User: The target is the UDP-N-acetylglucosamine--peptide N-acetylglucosaminyltransferase SPINDLY from Salvia splendens, possibly just one domain of it. The binder is a nanobody.

Target sequence: MYQKALKADPTYKLAAECLAIVLTDLGTSLKLAGNTQEGIQKYYEAVKIDPHYDPAYYNLGVVYSEMMQYDTTLNCYEKAAIERPMYVEAYCNMGVIYKNRGDLESAIAYV

Starting nanobody: QVQLQESGGGLVQPGGSLRLSCAASGTFSDNYLMGWYRQAPGKERELVASIIVDVRATYAESVEGRFTISRDNVKNTLYLQMNSLKPEDTAMYYCRDDPSGSWGQGTQVTVSS

Folding the sequences together gives this model.
Amino acid sequence: MYQKALKADPTYKLAAECLAIVLTDLGTSLKLAGNTQEGIQKYYEAVKIDPHYDPAYYNLGVVYSEMMQYDTTLNCYEKAAIERPMYVEAYCNMGVIYKNRGDLESAIAYV
Amino acid sequence: QVQLQESGGGLVQPGGSLRLSCAASGTFSDNYLMGWYRQAPGKERELVASIIVDVRATYAESVEGRFTISRDNVKNTLYLQMNSLKPEDTAMYYCRDDPSGSWGQGTQVTVSS
Repeated sequence: MYQKALKADPTYKLAAECLAIVLTDLGTSLKLAGNTQEGIQKYYEAVKIDPHYDPAYYNLGVVYSEMMQYDTTLNCYEKAAIERPMYVEAYCNMGVIYKNRGDLESAIAYV
Repeated sequence: QVQLQESGGGLVQPGGSLRLSCAASGTFSDNYLMGWYRQAPGKERELVASIIVDVRATYAESVEGRFTISRDNVKNTLYLQMNSLKPEDTAMYYCRDDPSGSWGQGTQVTVSS
């Protein structure tokens, strides 16, 4: 309740959106520098600050796919697609994962 | 490493309710992604519900409106409230800490008349 009341403030919402962008960019920079776990942590911090910031969900999916953790990858891409209904990249990547598992019904559903 | 223990499964009639619990111990991030997955005999494991940090829950279409995921950060426990259960909900239910990839042993839910 306390956090929900604070997040209703328009000034907090704008600050949260800006912070989520910065955290996500920092996470990507850390991942590219080889600090993958610190990068992932920044993506989760971005999601905590702005739960509707779809690029953080998408970037989590990408990093987990690189780690071959495909169940987690699918979970992350699905959340990105919920926040951005026409998220072509997320749907295409989900389809590839299902195809590689042999689940052609699910793979077709996302293509 | 995180360790997960599910409980609360059982046999229930159609339309009934169950509450699953997942106790987490060991190394565990408060802000991480957790979920409930299920696997029916002869089927692939599927995501049923997940909660990211403590701010956003999502559900598979087949359970939306009937299942509720929640988390008690003090007890370090993840819950799945399952209402209006149907025979197609029969499966082994698993808790997962998605960042670590850790799975519990599972708890059986059987919905039959």

What is the site like?

Advisor: It is mostly helical, spanning the target's Q37 to E83, and mixes tyrosines and aliphatic residues with polar and charged ones. Numbering runs sequentially along each chain, without an antibody scheme. All structures and binding outcomes here come from a prediction model, not from experiments.

User: The first round changes the nanobody with L33Y in CDR1, plus I52T and T58Q in CDR2. What happens?

Advisor: The trio is predicted to impair binding. Neither the start nor this variant has a reliable pose, so contacts cannot say why.

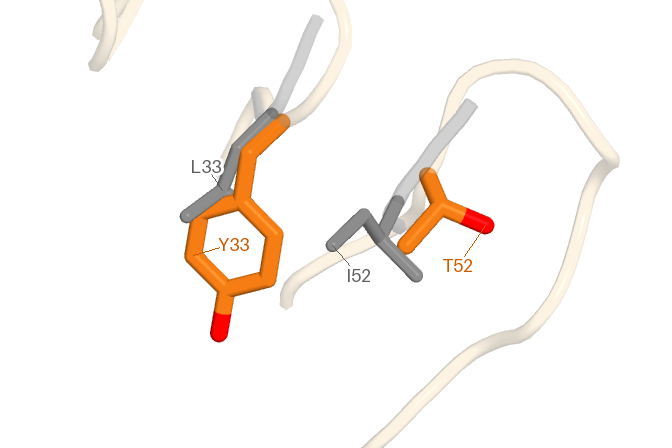
I52T and L33Y, with the old binder laid onto the new pose, old side chains gray, new ones orange and no target residue (blue in these close-ups) near enough to draw. These views use one predicted model apiece and draw its polar contacts as dashes; the description keeps to bonds found in a majority of the models.

User: What about D98S in CDR3?

Advisor: Predicted binding is reduced. Serine removes a negative charge and shortens the side chain, but the nanobody's placement remains too uncertain to interpret that.

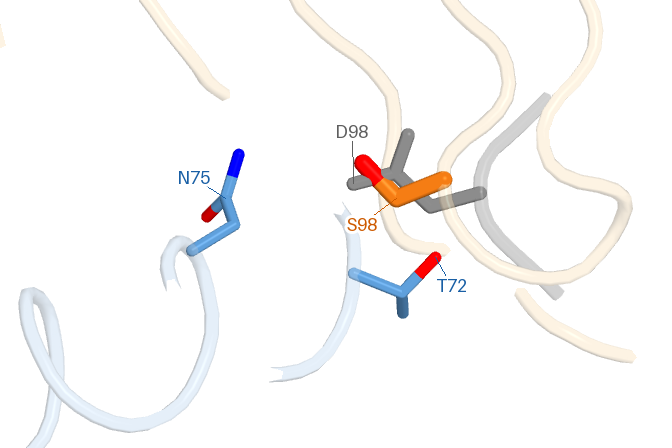
D98S with the target's T72 and N75.

User: And L33E, T58N and P99V, one in each CDR?

Advisor: They are predicted to weaken binding. A hydrophobic residue becomes charged and a rigid proline goes, but no dependable pose emerges to explain the result.

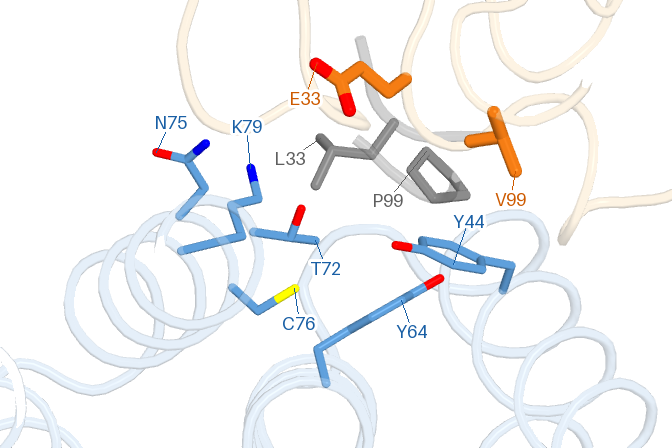
L33E and P99V with the target's Y44, Y64, T72, N75, C76 and K79.

User: How does N31I in CDR1 fare with I52L and R56Q in CDR2?

Advisor: Predicted binding is reduced, again without trustworthy contacts. The start remains the parent sequence, the design each new variant is built on and compared with.

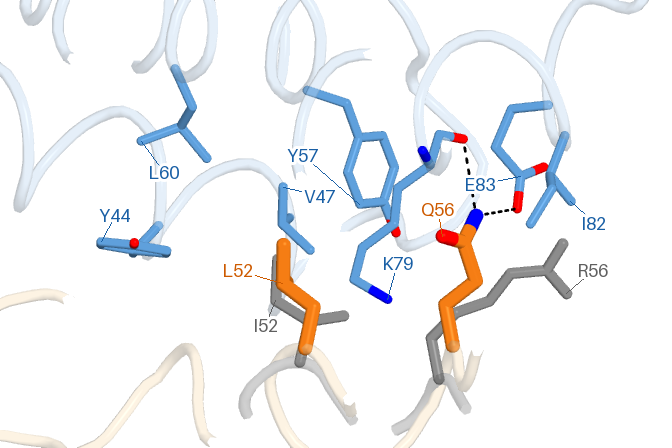
I52L and R56Q with target residues including Y44, Y57, K79 and E83.

User: What does S29L do in CDR1?

Advisor: It is predicted to improve binding. A credible pose appears, with the leucine lying against the target's Q37, Q41 and Y44. Its larger nonpolar side chain probably covers this helical patch as serine cannot, anchoring the loop. S29L joins the parent sequence.

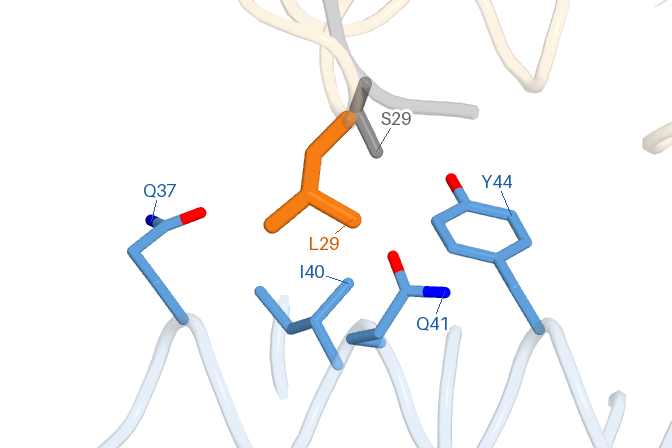
S29L with the target's Q37, I40, Q41 and Y44, the old binder laid onto the new pose.

User: What about L33F, further along CDR1?

Advisor: This is predicted to impair binding. The leucine rests on the target's N75, and with phenylalanine the pose becomes uncertain. The contacts offer no clear cause.

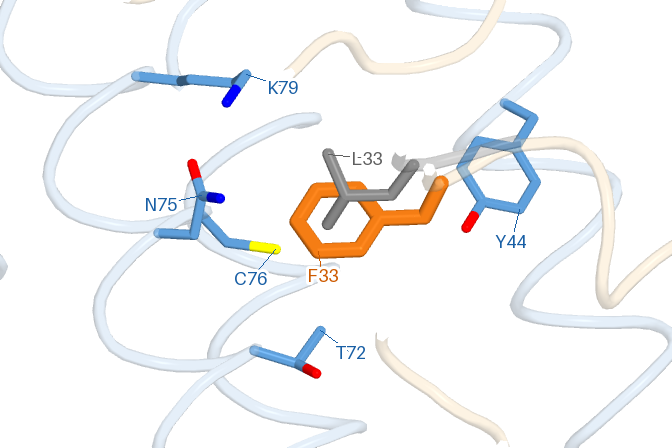
L33F with the target's Y44, T72, N75, C76 and K79.

User: And D98E in CDR3?

Advisor: Predicted binding is sharply reduced. The aspartate hydrogen-bonds to the target's N75 and, through its backbone, to T72. Glutamate keeps the charge, yet no reliable pose remains. Its extra length may be hard to accommodate in this parent sequence.

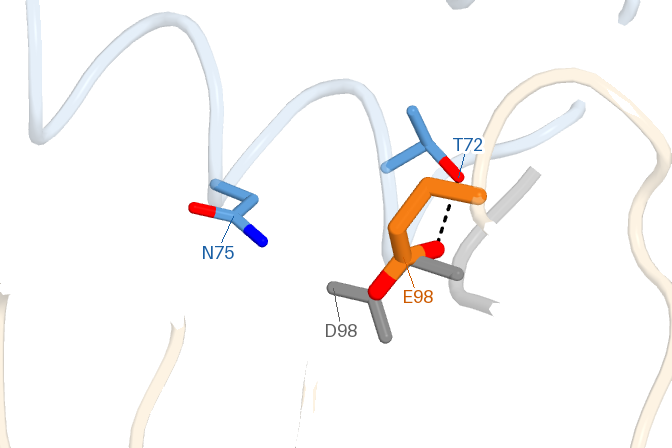
D98E with the target's T72 and N75.

User: What if L33V, I52L and D98I come together?

Advisor: They are predicted to weaken binding greatly, and the pose is no longer dependable. In the parent sequence, L33 touches the target's N75, I52 sits against its Y44, Y57 and K79, and D98 bonds to its T72 and N75. Isoleucine's side chain cannot hydrogen-bond, but any of the three changes could be responsible.

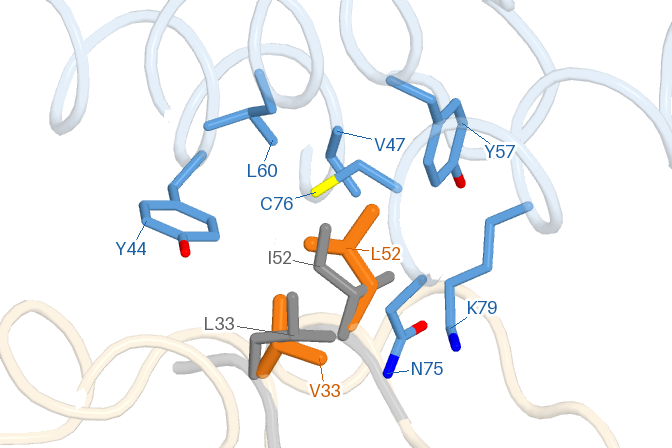
I52L and L33V with target residues including Y44, Y57, N75 and K79, the variant laid onto the earlier pose.

User: How about P99N in CDR3?

Advisor: Predicted binding is improved. Proline leans on the target's Y64 and makes a backbone hydrogen bond to Q69, whereas asparagine hydrogen-bonds to Y64. The nanobody's R96 gains a hydrogen bond to the target's T72, D98 settles against T72, and framework L47 meets N75. The nanobody's R56 loses contacts with the target's P51, Y57 and K79. A more flexible, polar residue may let CDR3 seat better. P99N is carried forward.

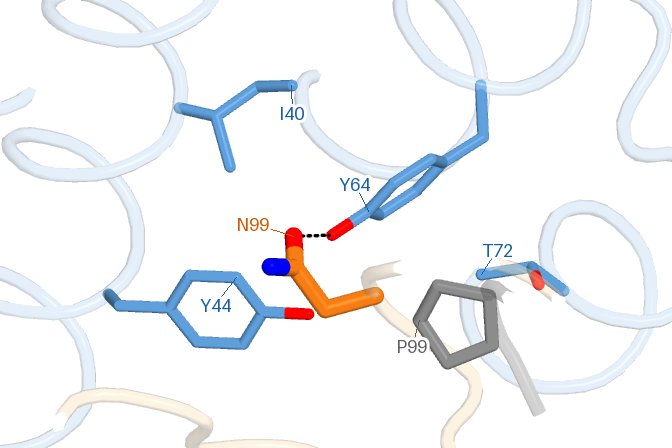
P99N with the target's I40, Y44, Y64 and T72.

User: What comes of Y32R in CDR1 with D98F and S100L in CDR3?

Advisor: The set is predicted to impair binding severely, leaving no credible pose. It replaces a ring resting on the target's Y44, an aspartate bonded to its T72 and N75, and a serine grazing its Q69. Their separate costs are unknown.

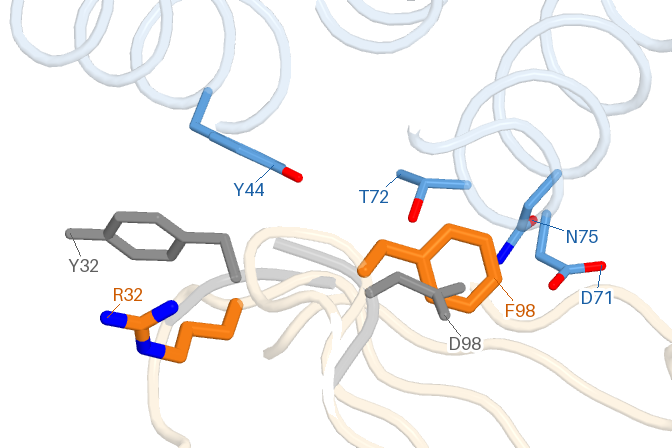
D98F and Y32R with the target's Y44, D71, T72 and N75, the variant laid onto the earlier pose.

User: And V53E and T58L in CDR2, with S100H in CDR3?

Advisor: Predicted binding is greatly reduced, and placement becomes uncertain. V53 lies against the target's V47 and K48, T58 hydrogen-bonds to its K79 and touches I82, and S100 only brushes its Q69. Putting a charge on a packing surface or losing a bond to lysine could each hurt.

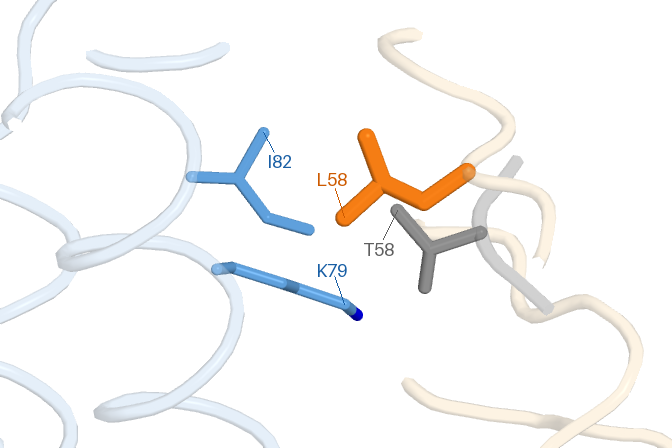
T58L with the target's K79 and I82.

User: What does V55Y do in CDR2?

Advisor: It is predicted to weaken binding. Tyrosine keeps valine's contact with the target's P51 and adds a hydrogen bond to the backbone of K48. The contacts therefore don't explain the decline, and an extra bond is no guarantee of improvement.

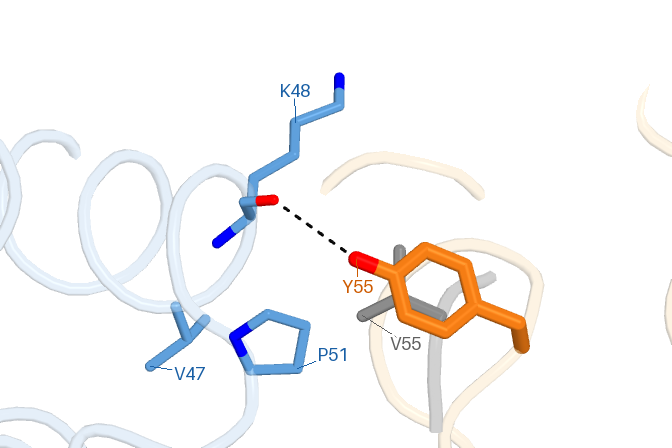
V55Y with the target's V47, K48 and P51.

User: And G101Q in CDR3?

Advisor: Predicted binding is strongly reduced. The glycine's backbone hydrogen-bonds to the target's Q69, while glutamine leaves no reliable pose. The loop may need glycine's small size or backbone freedom here.

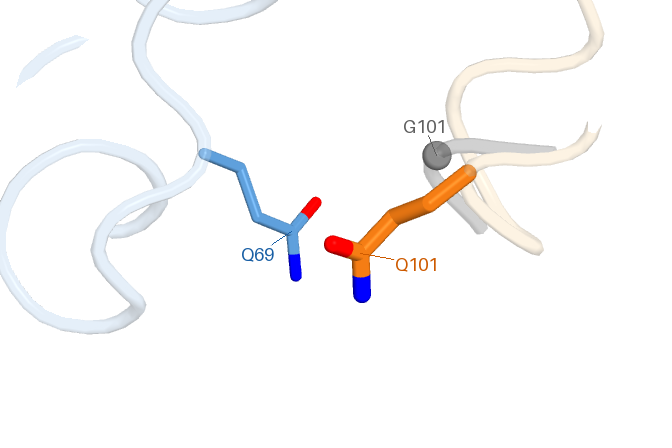
G101Q with the target's Q69.

User: What about D98A?

Advisor: This is predicted to impair binding heavily, and the pose becomes doubtful. Aspartate nestles against the target's T72 and bonds to both T72 and N75. Alanine could keep a backbone bond, so the missing carboxylate is the likelier cause.

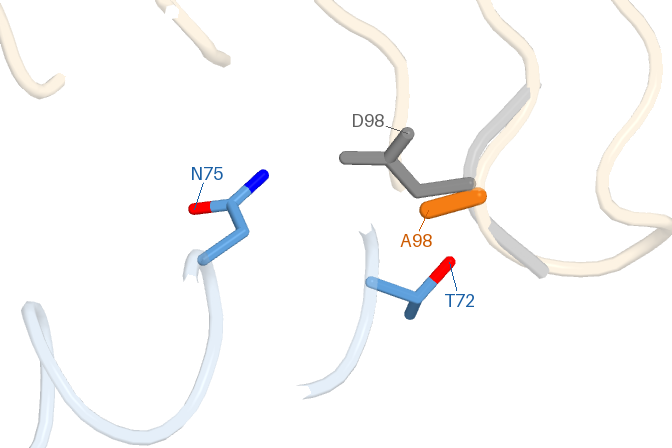
D98A with the target's T72 and N75, the variant laid onto the earlier pose.

User: How does L33F fare now that the parent sequence has N99?

Advisor: It is again predicted to weaken binding, although the pose holds. Leucine touches the target's Y44 and N75, while phenylalanine keeps Y44 and trades N75 for C76 and K79. Whether that trade causes the decline is unclear.

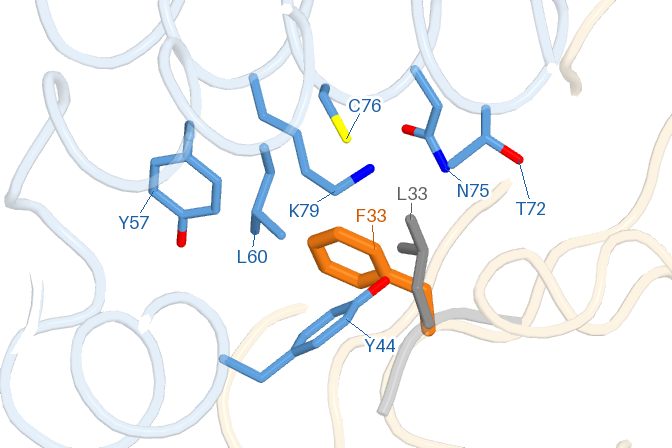
L33F with target residues including Y44, N75, C76 and K79.

User: And Y32I next door?

Advisor: Predicted binding is greatly reduced, with no dependable pose. Tyrosine sits against the target's Y44, and branched isoleucine probably cannot replace its flat aromatic surface. That would also fit the round containing Y32R.

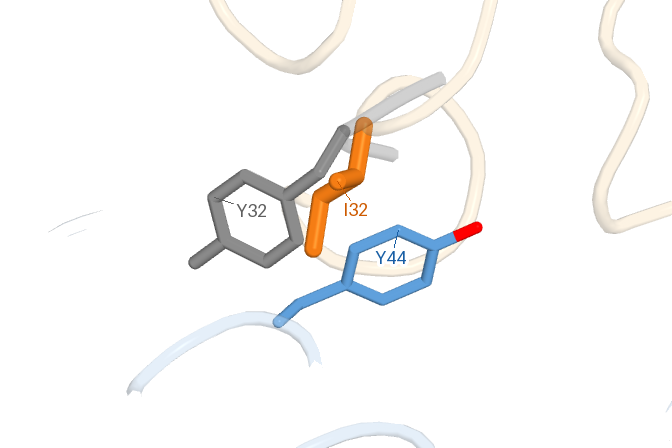
Y32I with the target's Y44.

User: What happens with L33F, T58D and D98E, one in each CDR?

Advisor: Together they are predicted to strengthen binding greatly, and all three enter the parent sequence. F33 extends leucine's contacts with the target's Y44 and N75 to T72, C76 and K79. D58 swaps threonine's hydrogen bond to the target's K79 and packing on K79 and I82 for a salt bridge with K79. E98 keeps the hydrogen bonds to the target's T72 and N75. The nanobody's R56 regains the target's P51, Y57 and K79, while I52 loses K79.

L33F and D98E each fare poorly alone, the latter in an earlier parent sequence, so context seems to matter. The salt bridge may help, but T58D is not tested alone and cannot take the credit.

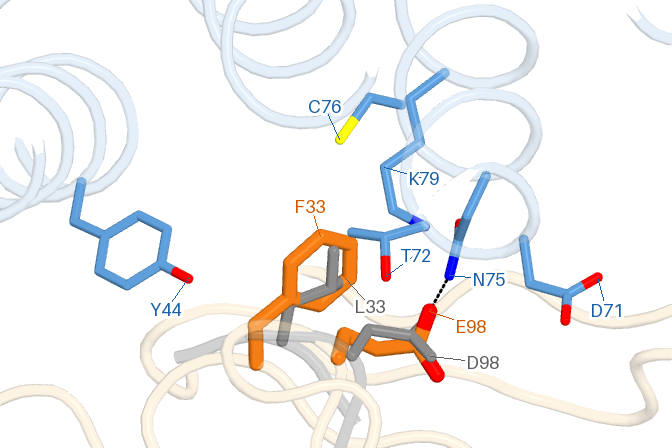
L33F and D98E with the target's Y44, D71, T72, N75, C76 and K79.

User: What about F28V in CDR1, S50A in CDR2 and R96L in CDR3?

Advisor: They are predicted to impair binding severely, and the pose turns unreliable. F28 rests on the target's Q41, S50 hydrogen-bonds to its N75 and K79, and R96 bonds to its Q69 and T72 while touching D71. Losing two polar side chains plausibly matters, though no change is isolated.

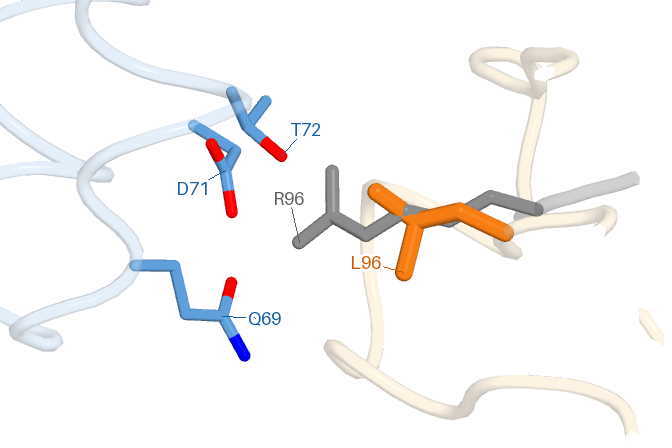
R96L with the target's Q69, D71 and T72.

User: Which design is best overall?

Advisor: The one carrying S29L, L33F, T58D, D98E and P99N. Its predicted binding is greatly improved over the start, with moderate confidence in the interface.

Final nanobody: QVQLQESGGGLVQPGGSLRLSCAASGTFLDNYFMGWYRQAPGKERELVASIIVDVRADYAESVEGRFTISRDNVKNTLYLQMNSLKPEDTAMYYCRDENSGSWGQGTQVTVSS

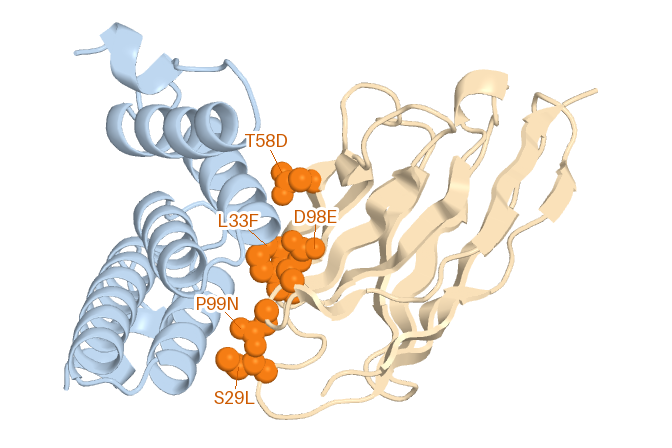
The final complex, with the target pale blue, the binder pale orange and side chains that differ from the start as orange spheres.

User: So what does this target want from a binder?

Advisor: The predictions favor hydrophobic cover around the target's Y44, supplied by the nanobody's L29, Y32, F33, I52 and V53. Leucine at 29 and tyrosine at 32 have the most direct support.

They also favor polar partners for the target's Y64, Q69, T72 and N75, namely the nanobody's S50, R96, N99 and an acidic residue at 98. In the best model, the nanobody's D58 pairs with the target's K79, and its R56 with the target's E83.

They disfavor nonpolar residues at nanobody position 98, isoleucine at 32, tyrosine at 55 and glutamine in place of G101. F33 and E98 are favored only together with D58, so they are best treated as a set.